Biochemist: A tryptophan sits in one of the helices forming this site on a YdhG-like domain-containing protein from the Terrabacteria group.

The target is: METFEEFLETIENPDHREQTKKVLDWVSESYPELGQRIGWNQPMFTHHGTFILAFSTSKKHLAVSPEKAGIDYFADEIRKAGHDHSKMLVRFPWGKPVDYELLGKMIEFNIKDKAECTTFWRK

The starting binder, a nanobody numbered sequentially along its chain, is: QLQLVESGGGLVQAGGSLRLSCTASGSADTMGWFRQGPGKEREFVAVIRFTIDYIYYVDSVKGRFTISRDNAKNTLYLQMNSLKSEDTAVYYCAARFFSLARGAYWGKGTRVTVSS

Predicted complex (target, then binder):
Amino acid sequence: METFEEFLETIENPDHREQTKKVLDWVSESYPELGQRIGWNQPMFTHHGTFILAFSTSKKHLAVSPEKAGIDYFADEIRKAGHDHSKMLVRFPWGKPVDYELLGKMIEFNIKDKAECTTFWRK
Amino acid sequence: QLQLVESGGGLVQAGGSLRLSCTASGSADTMGWFRQGPGKEREFVAVIRFTIDYIYYVDSVKGRFTISRDNAKNTLYLQMNSLKSEDTAVYYCAARFFSLARGAYWGKGTRVTVSS
Repeated sequence: METFEEFLETIENPDHREQTKKVLDWVSESYPELGQRIGWNQPMFTHHGTFILAFSTSKKHLAVSPEKAGIDYFADEIRKAGHDHSKMLVRFPWGKPVDYELLGKMIEFNIKDKAECTTFWRK
Repeated sequence: QLQLVESGGGLVQAGGSLRLSCTASGSADTMGWFRQGPGKEREFVAVIRFTIDYIYYVDSVKGRFTISRDNAKNTLYLQMNSLKSEDTAVYYCAARFFSLARGAYWGKGTRVTVSS
């Protein structure tokens, strides 16, 4: 798997595929400075060689990861918004709106916090 | 509705300089410059993200172009030095509000032609 289009083709439910495409396109258009790659069969956004954000899907949700530090930094906002989350992921159930404001905040946090980062992952 | 008006385009010889301006009718969280060369798709040039005090340039313009803003005038600038023929394009100003999660607002563009 080498492209976001190939990832989208693996999503069997057409509504889930369309929603995922809308979110990926929104990130690409909103943050044109970010690079794109596939890692672990997941679409990833990068900046100067460092990880910024990744997406994955399940039968129940679209999941997004800003690394653990991103989850930790926004933990209170995630809980107040009522989003399910783990140490590494925020989950947006299918059939409910994606929280684009939170996505933007997580991306901008990582752009700024990782400005001096020289490795793909935080240490 | 946010309105964006570009100016400062023109004809310049290679090695010359131009300063583009983009006057906005209000504040935005992010502003940037894009360009579309003859027969090419529109491409990203530079961005300033006011929410995190962040500036980024594509490699092809680093060291030659400088993005800046005059907050009092709601005006974004692109200072273009050491211009090359490949910089010939229509330059577009764009703006985005972080809190609205909507698409960008675009100006009409200003034409830059770099002669050899």

Structural biologist: Every structure and outcome here is a computed prediction, and none is a measurement. Each step places replacements in the parent sequence, meaning the best binder so far.

Biochemist: The first step combines R49F, F98N and A101V. Binder R49 hydrogen-bonds to the target's S30 backbone, lies against its Y31 and forms a salt bridge with its E33. Binder F98 covers target G104 and E108, while A101 meets target W26 and Y100. What happens?

Structural biologist: Predicted binding is weaker. The pose shifts, F49 reaches target E108 and I111 but lacks arginine's polar bonds, and N98 and V101 lose packing. Any of these could contribute.

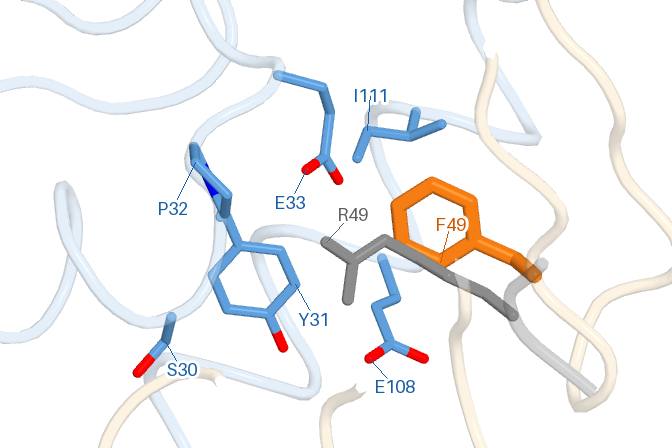
R49F near target S30, Y31 and E33, with the old side chain gray, the new one orange and target residues blue. Throughout, dashed lines are the polar contacts of just the one model drawn; only those that persist from model to model count as bonds in the text.

Biochemist: What about R49Y alone, at that same contact with target S30, Y31 and E33?

Structural biologist: It is expected to reduce affinity sharply. Tyrosine hydrogen-bonds to target E33 and touches E108 and I111, but the salt bridge and the bonds to target S30's backbone and H47 disappear. A neutral ring apparently cannot replace arginine's charge and multiple donors.

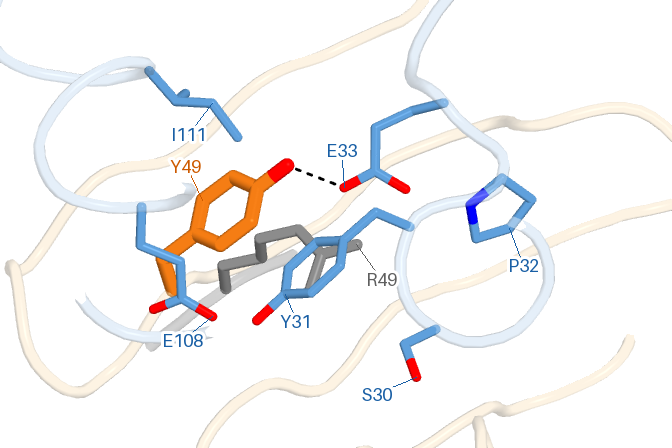
R49Y among target S30, E33, E108 and I111.

Biochemist: And I52D, Y54H and Y56L? The original residues span target E108, I111, K112, H47 and E33.

Structural biologist: That variant is far less likely to bind, by the model, which finds no reliable placement for it. Losing so much nonpolar surface is a plausible cause.

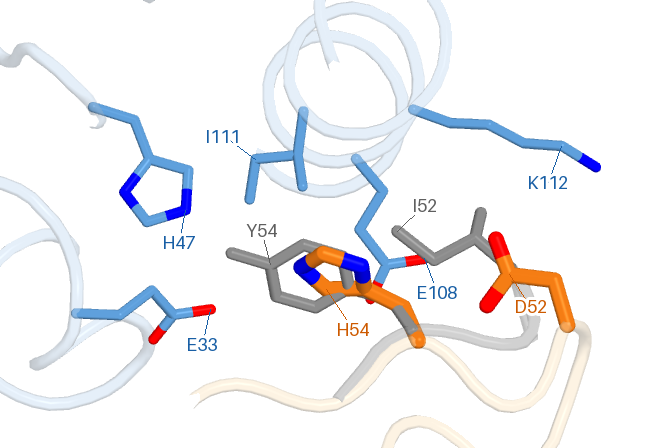
I52D and Y54H laid onto the parent's pose, near target H47, E108 and I111.

Biochemist: How does F98L fare, where the ring rests on target G104 and E108?

Structural biologist: Predicted binding is stronger, and L98 joins the parent sequence. Leucine touches the same two residues, so the contacts leave the gain unexplained. It may fit the helix surface over the glycine more comfortably.

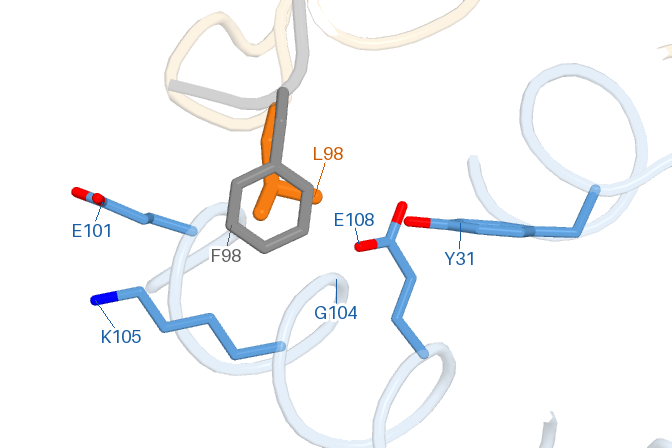
F98L beside target G104, K105 and E108.

Biochemist: Take T30S, R49S and R96S. Binder T30 grazes target E108, both arginines bond to target S30, and R49 also pairs with target E33.

Structural biologist: Together they are predicted to destabilize the complex severely, and no dependable pose emerges. Serine is probably too short to reach the arginines' partners.

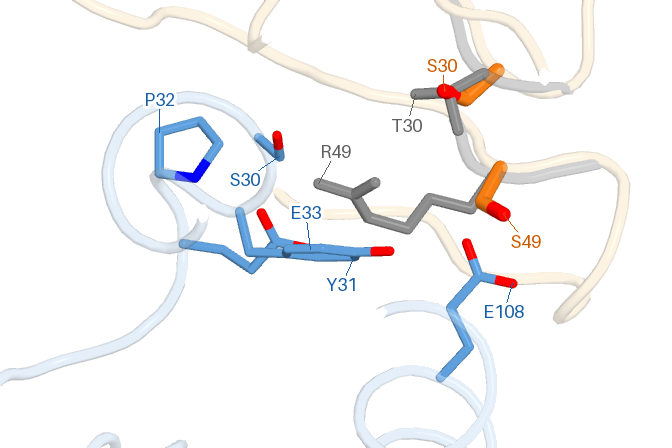
R49S and T30S laid onto the parent's pose, near target S30, E33 and E108.

Biochemist: What does R96Y do by itself? The arginine both touches and hydrogen-bonds to target S30.

Structural biologist: It is expected to reduce affinity. Tyrosine stays against target S30 but bonds to the backbone of E29 instead. Binder L100 gains a backbone bond to target W26, while binder Y54 loses packing against target H47. The exchange seems unfavorable in this parent.

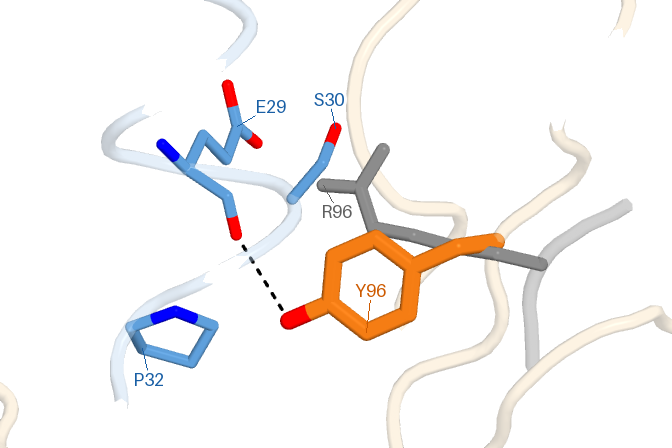
R96Y beside target E29, S30 and P32.

Biochemist: Suppose R96Y comes with I52F and Y56P. Binder I52 lies against target E108, I111 and K112, and Y56 against target E33 and H47.

Structural biologist: Predicted binding is much weaker. F52 keeps its partners and Y96 again bonds to target E29, but P56 no longer reaches target H47. Proline may also strain the binder's strand, though its effect is not isolated.

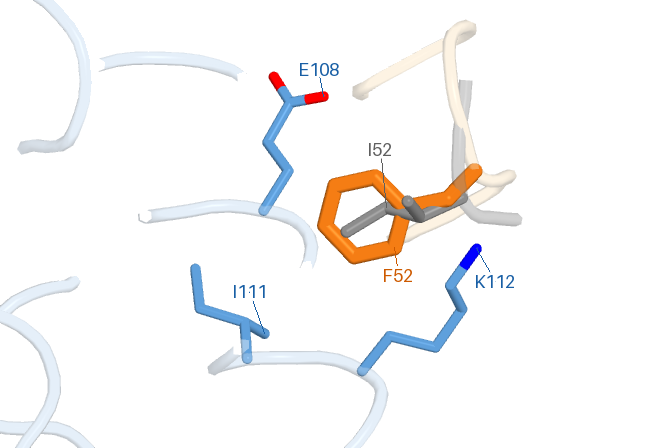
I52F against target E108, I111 and K112.

Biochemist: And R96F, at the arginine that bonds to target S30?

Structural biologist: The model makes this variant less likely to bind. Phenylalanine still touches target S30, but its side chain cannot hydrogen-bond, which may account for the loss.

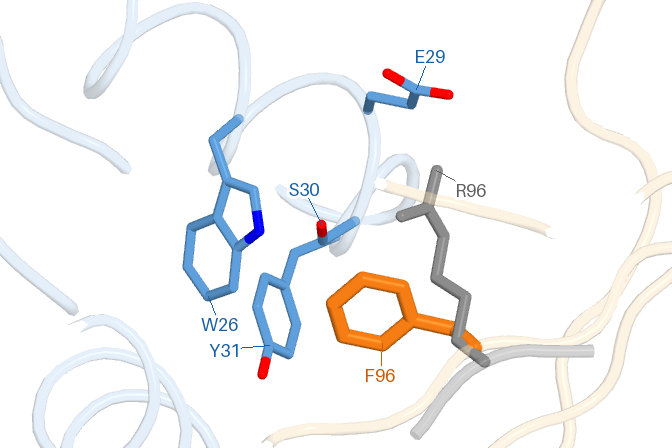
R96F near target E29, S30 and Y31.

Biochemist: What about T30S, T51A and R96Y together? Binder T30 skims target E108, T51 hydrogen-bonds to that glutamate, and R96 bonds to target S30.

Structural biologist: The combination is predicted to stabilize the complex, and all three enter the parent sequence. Binder S30 and A51 only brush target E108, and Y96 rests on target S30. Backbone bonds appear from binder R102 to target W26 and from binder A104 to target E29. Since R96Y alone does worse, its companions probably change how that loop settles.

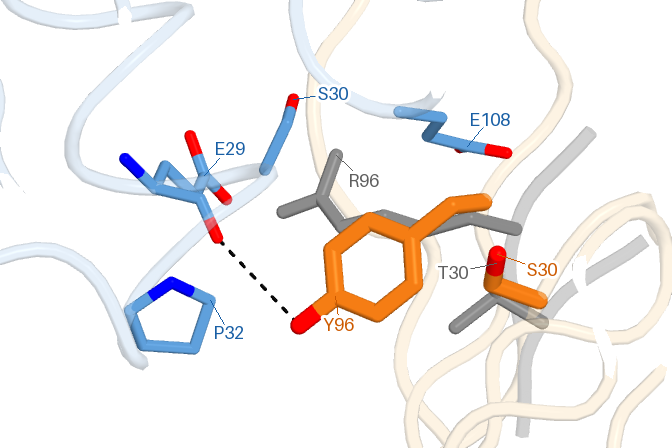
R96Y and T30S with target E29, S30 and E108.

Biochemist: How does R49L do, where arginine engages target S30, Y31 and E33?

Structural biologist: Binding becomes far less likely, by the model, with no trustworthy pose. Leucine offers neither charge nor side-chain hydrogen bonds, and this position appears to need them.

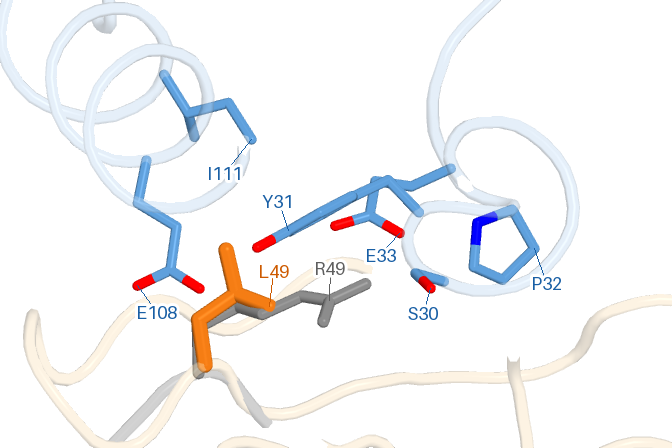
R49L near target S30, Y31 and E33.

Biochemist: And G103W? The glycine makes only glancing contact with target W26, E29 and S30.

Structural biologist: This replacement is expected to enhance affinity and is carried forward. W103 hydrogen-bonds to the target backbone at E29 and S30. Binder Y96 gains packing on target Y31, and binder A101 packs against target W26 and bonds to it in place of binder R102. Tryptophan may anchor the loop where glycine offers little.

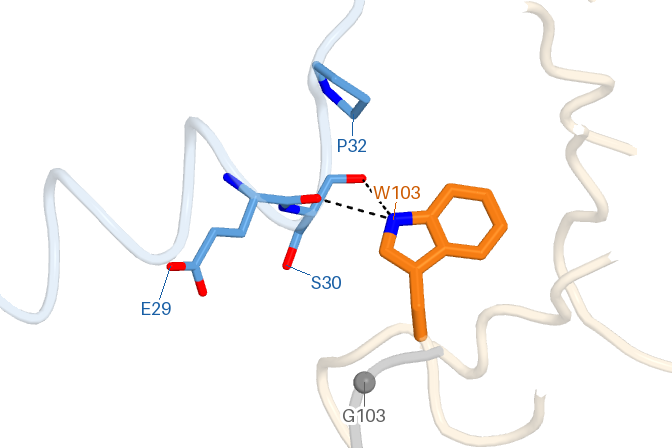
G103W near target E29, S30 and P32, with the old binder laid onto the new pose.

Biochemist: What if Y96R now restores the arginine? In this parent, the tyrosine bonds to target S30 and leans on both it and Y31.

Structural biologist: Predicted binding is weaker. Arginine bonds to both residues, and binder R102 gains a salt bridge to target E29, but binder A101 lets go of target W26 and Y100. The better residue at 96 seems to depend on the rest of the binder.

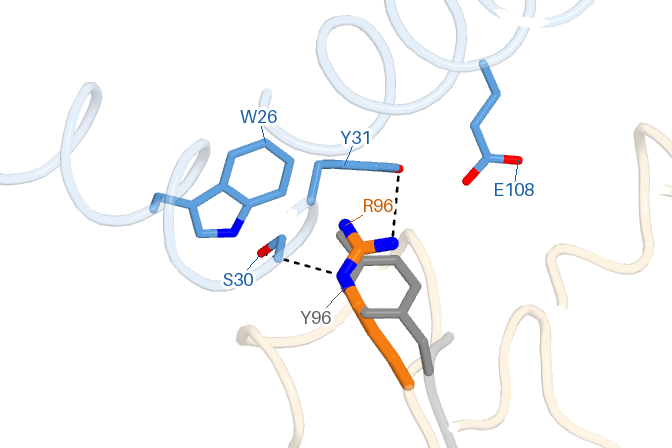
Y96R among target W26, S30 and Y31.

Biochemist: Consider A51S, A101G and W103Y. Binder A51 grazes target E108, A101 sits against target W26 and Y100, and W103 bonds to the target backbone.

Structural biologist: They are predicted to destabilize the complex. S51 gains a bond to target E108, but G101 keeps only its backbone bond, and Y103 merely rests on target S30. The loop's losses probably outweigh the added bond.

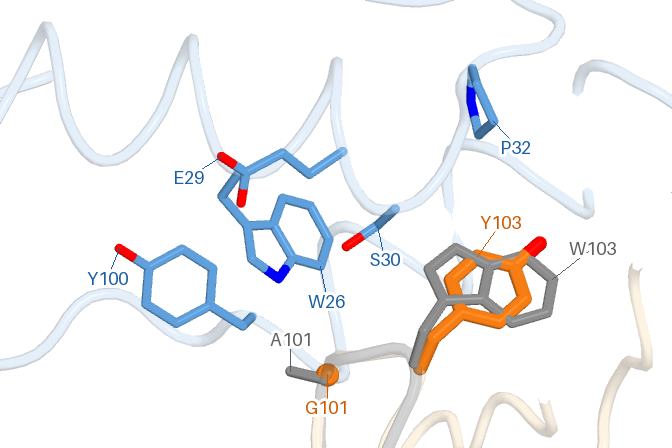
A101G and W103Y near target W26, E29, S30 and Y100.

Biochemist: What comes of S99Y, where serine hardly reaches target E101?

Structural biologist: Predicted binding is essentially unchanged, so the parent keeps serine. Tyrosine makes equally scant contact, suggesting that its ring adds little to the interface.

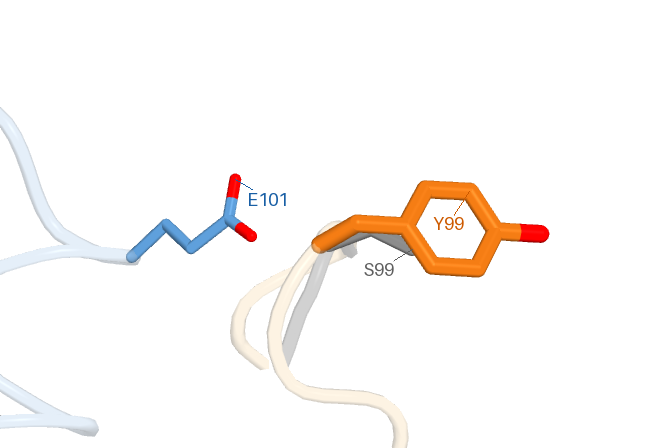
S99Y beside target E101.

Biochemist: And I52D alone, where isoleucine lies across target E108, I111 and K112?

Structural biologist: Expected affinity is reduced. Aspartate retains only target K112, and binder R49 loses its hold on target S30 and Y31. A short, charged side chain probably suits neither the nonpolar surface nor the nearby glutamate.

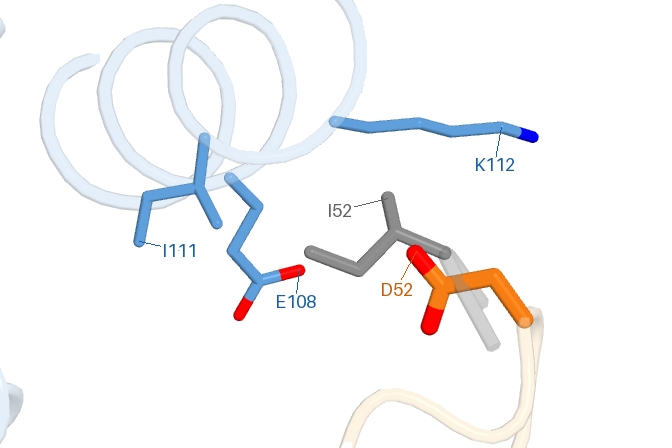
I52D beside target E108, I111 and K112.

Biochemist: How about V47L, I52H and W103Q? Binder V47 brushes target E33, I52 covers that same helical patch, and W103 bonds to target E29 and S30.

Structural biologist: Predicted binding is far weaker, and the pose is too uncertain to read contacts from. Disturbing two separate anchors at once may be responsible.

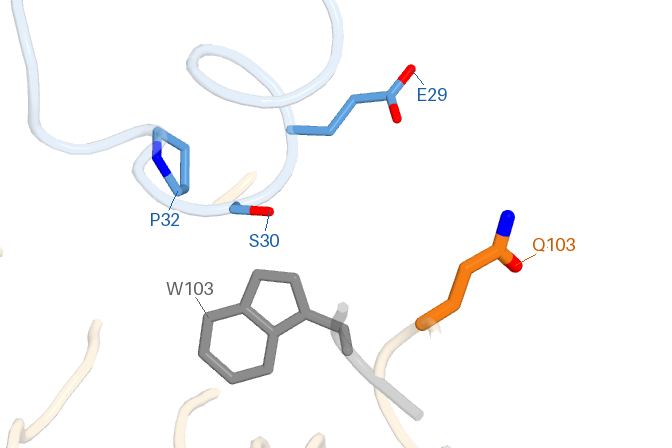
W103Q laid onto the parent's pose, near target E29, S30 and P32.

Biochemist: What of R49S, L98K and S99K? Binder R49 holds target S30, Y31 and E33, L98 covers target G104, and S99 skims target E101.

Structural biologist: This step is predicted to destabilize the complex greatly. K98 forms a salt bridge with target E108, but S49 and K99 find no lasting partner. The new ion pair apparently cannot repay the loss of the arginine's network and the leucine's packing.

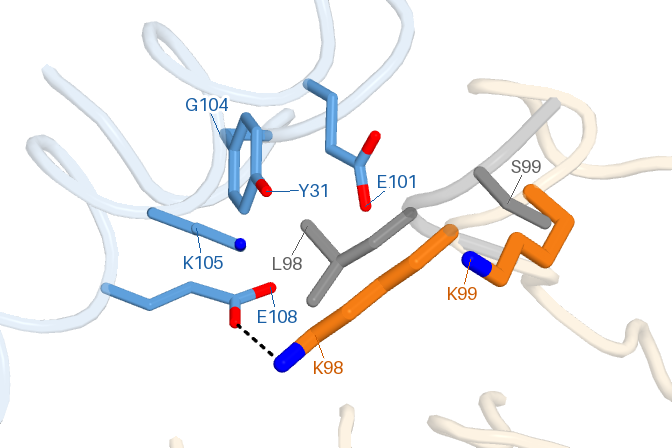
L98K and S99K near target E101, G104 and E108.

Biochemist: And A51V, where alanine just grazes target E108?

Structural biologist: Expected affinity stays about level, and alanine remains. Valine touches that glutamate just as lightly, so the extra bulk seems to go unused.

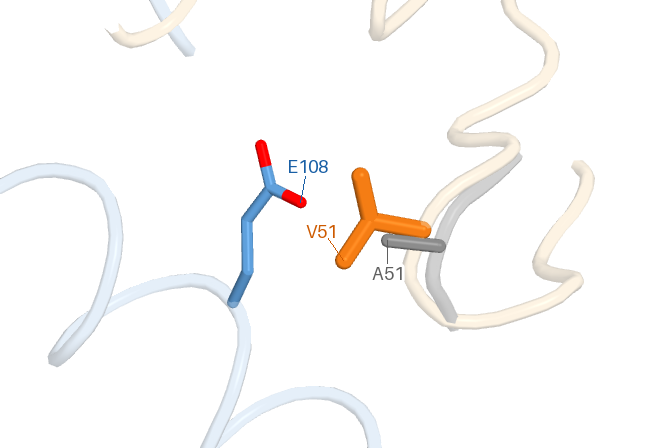
A51V beside target E108.

Biochemist: Which design comes out best overall?

Structural biologist: The one carrying T30S, T51A, R96Y, F98L and G103W. Its interface is confidently modelled, and its predicted binding is far stronger than the starting binder's.

Its sequence is: QLQLVESGGGLVQAGGSLRLSCTASGSADSMGWFRQGPGKEREFVAVIRFAIDYIYYVDSVKGRFTISRDNAKNTLYLQMNSLKSEDTAVYYCAAYFLSLARWAYWGKGTRVTVSS

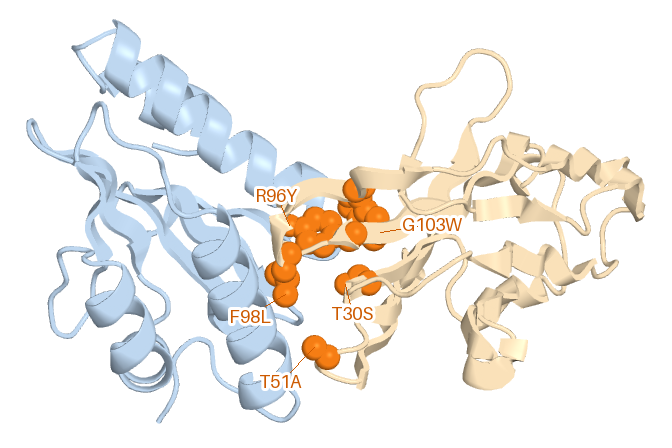
The whole final complex, with the target pale blue, the binder pale orange and side chains that differ from the start as orange spheres.

Biochemist: So what does this target want from a binder?

Structural biologist: The predictions favor arginine at binder position 49 most consistently, since one side chain there serves target S30, Y31 and E33. They also favor nonpolar I52 against the target helix bearing E108, I111 and K112. The binder's aromatic F44, Y54 and Y56 cover the target loops around E33 and H47, although no single replacement tests them.

In the binder's long loop, they favor leucine at 98 over target G104, alanine at 101 against target W26 and Y100, and tryptophan at 103 bonding to the target backbone. Tyrosine at 96 is preferred only alongside the other retained replacements. Binder positions 51 and 99 tolerate valine and tyrosine, respectively, without predicted gain.

The predictions argue against replacing binder R49, putting aspartate at 52, or giving up packing on target W26 and Y100 in exchange for an extra hydrogen bond or salt bridge elsewhere.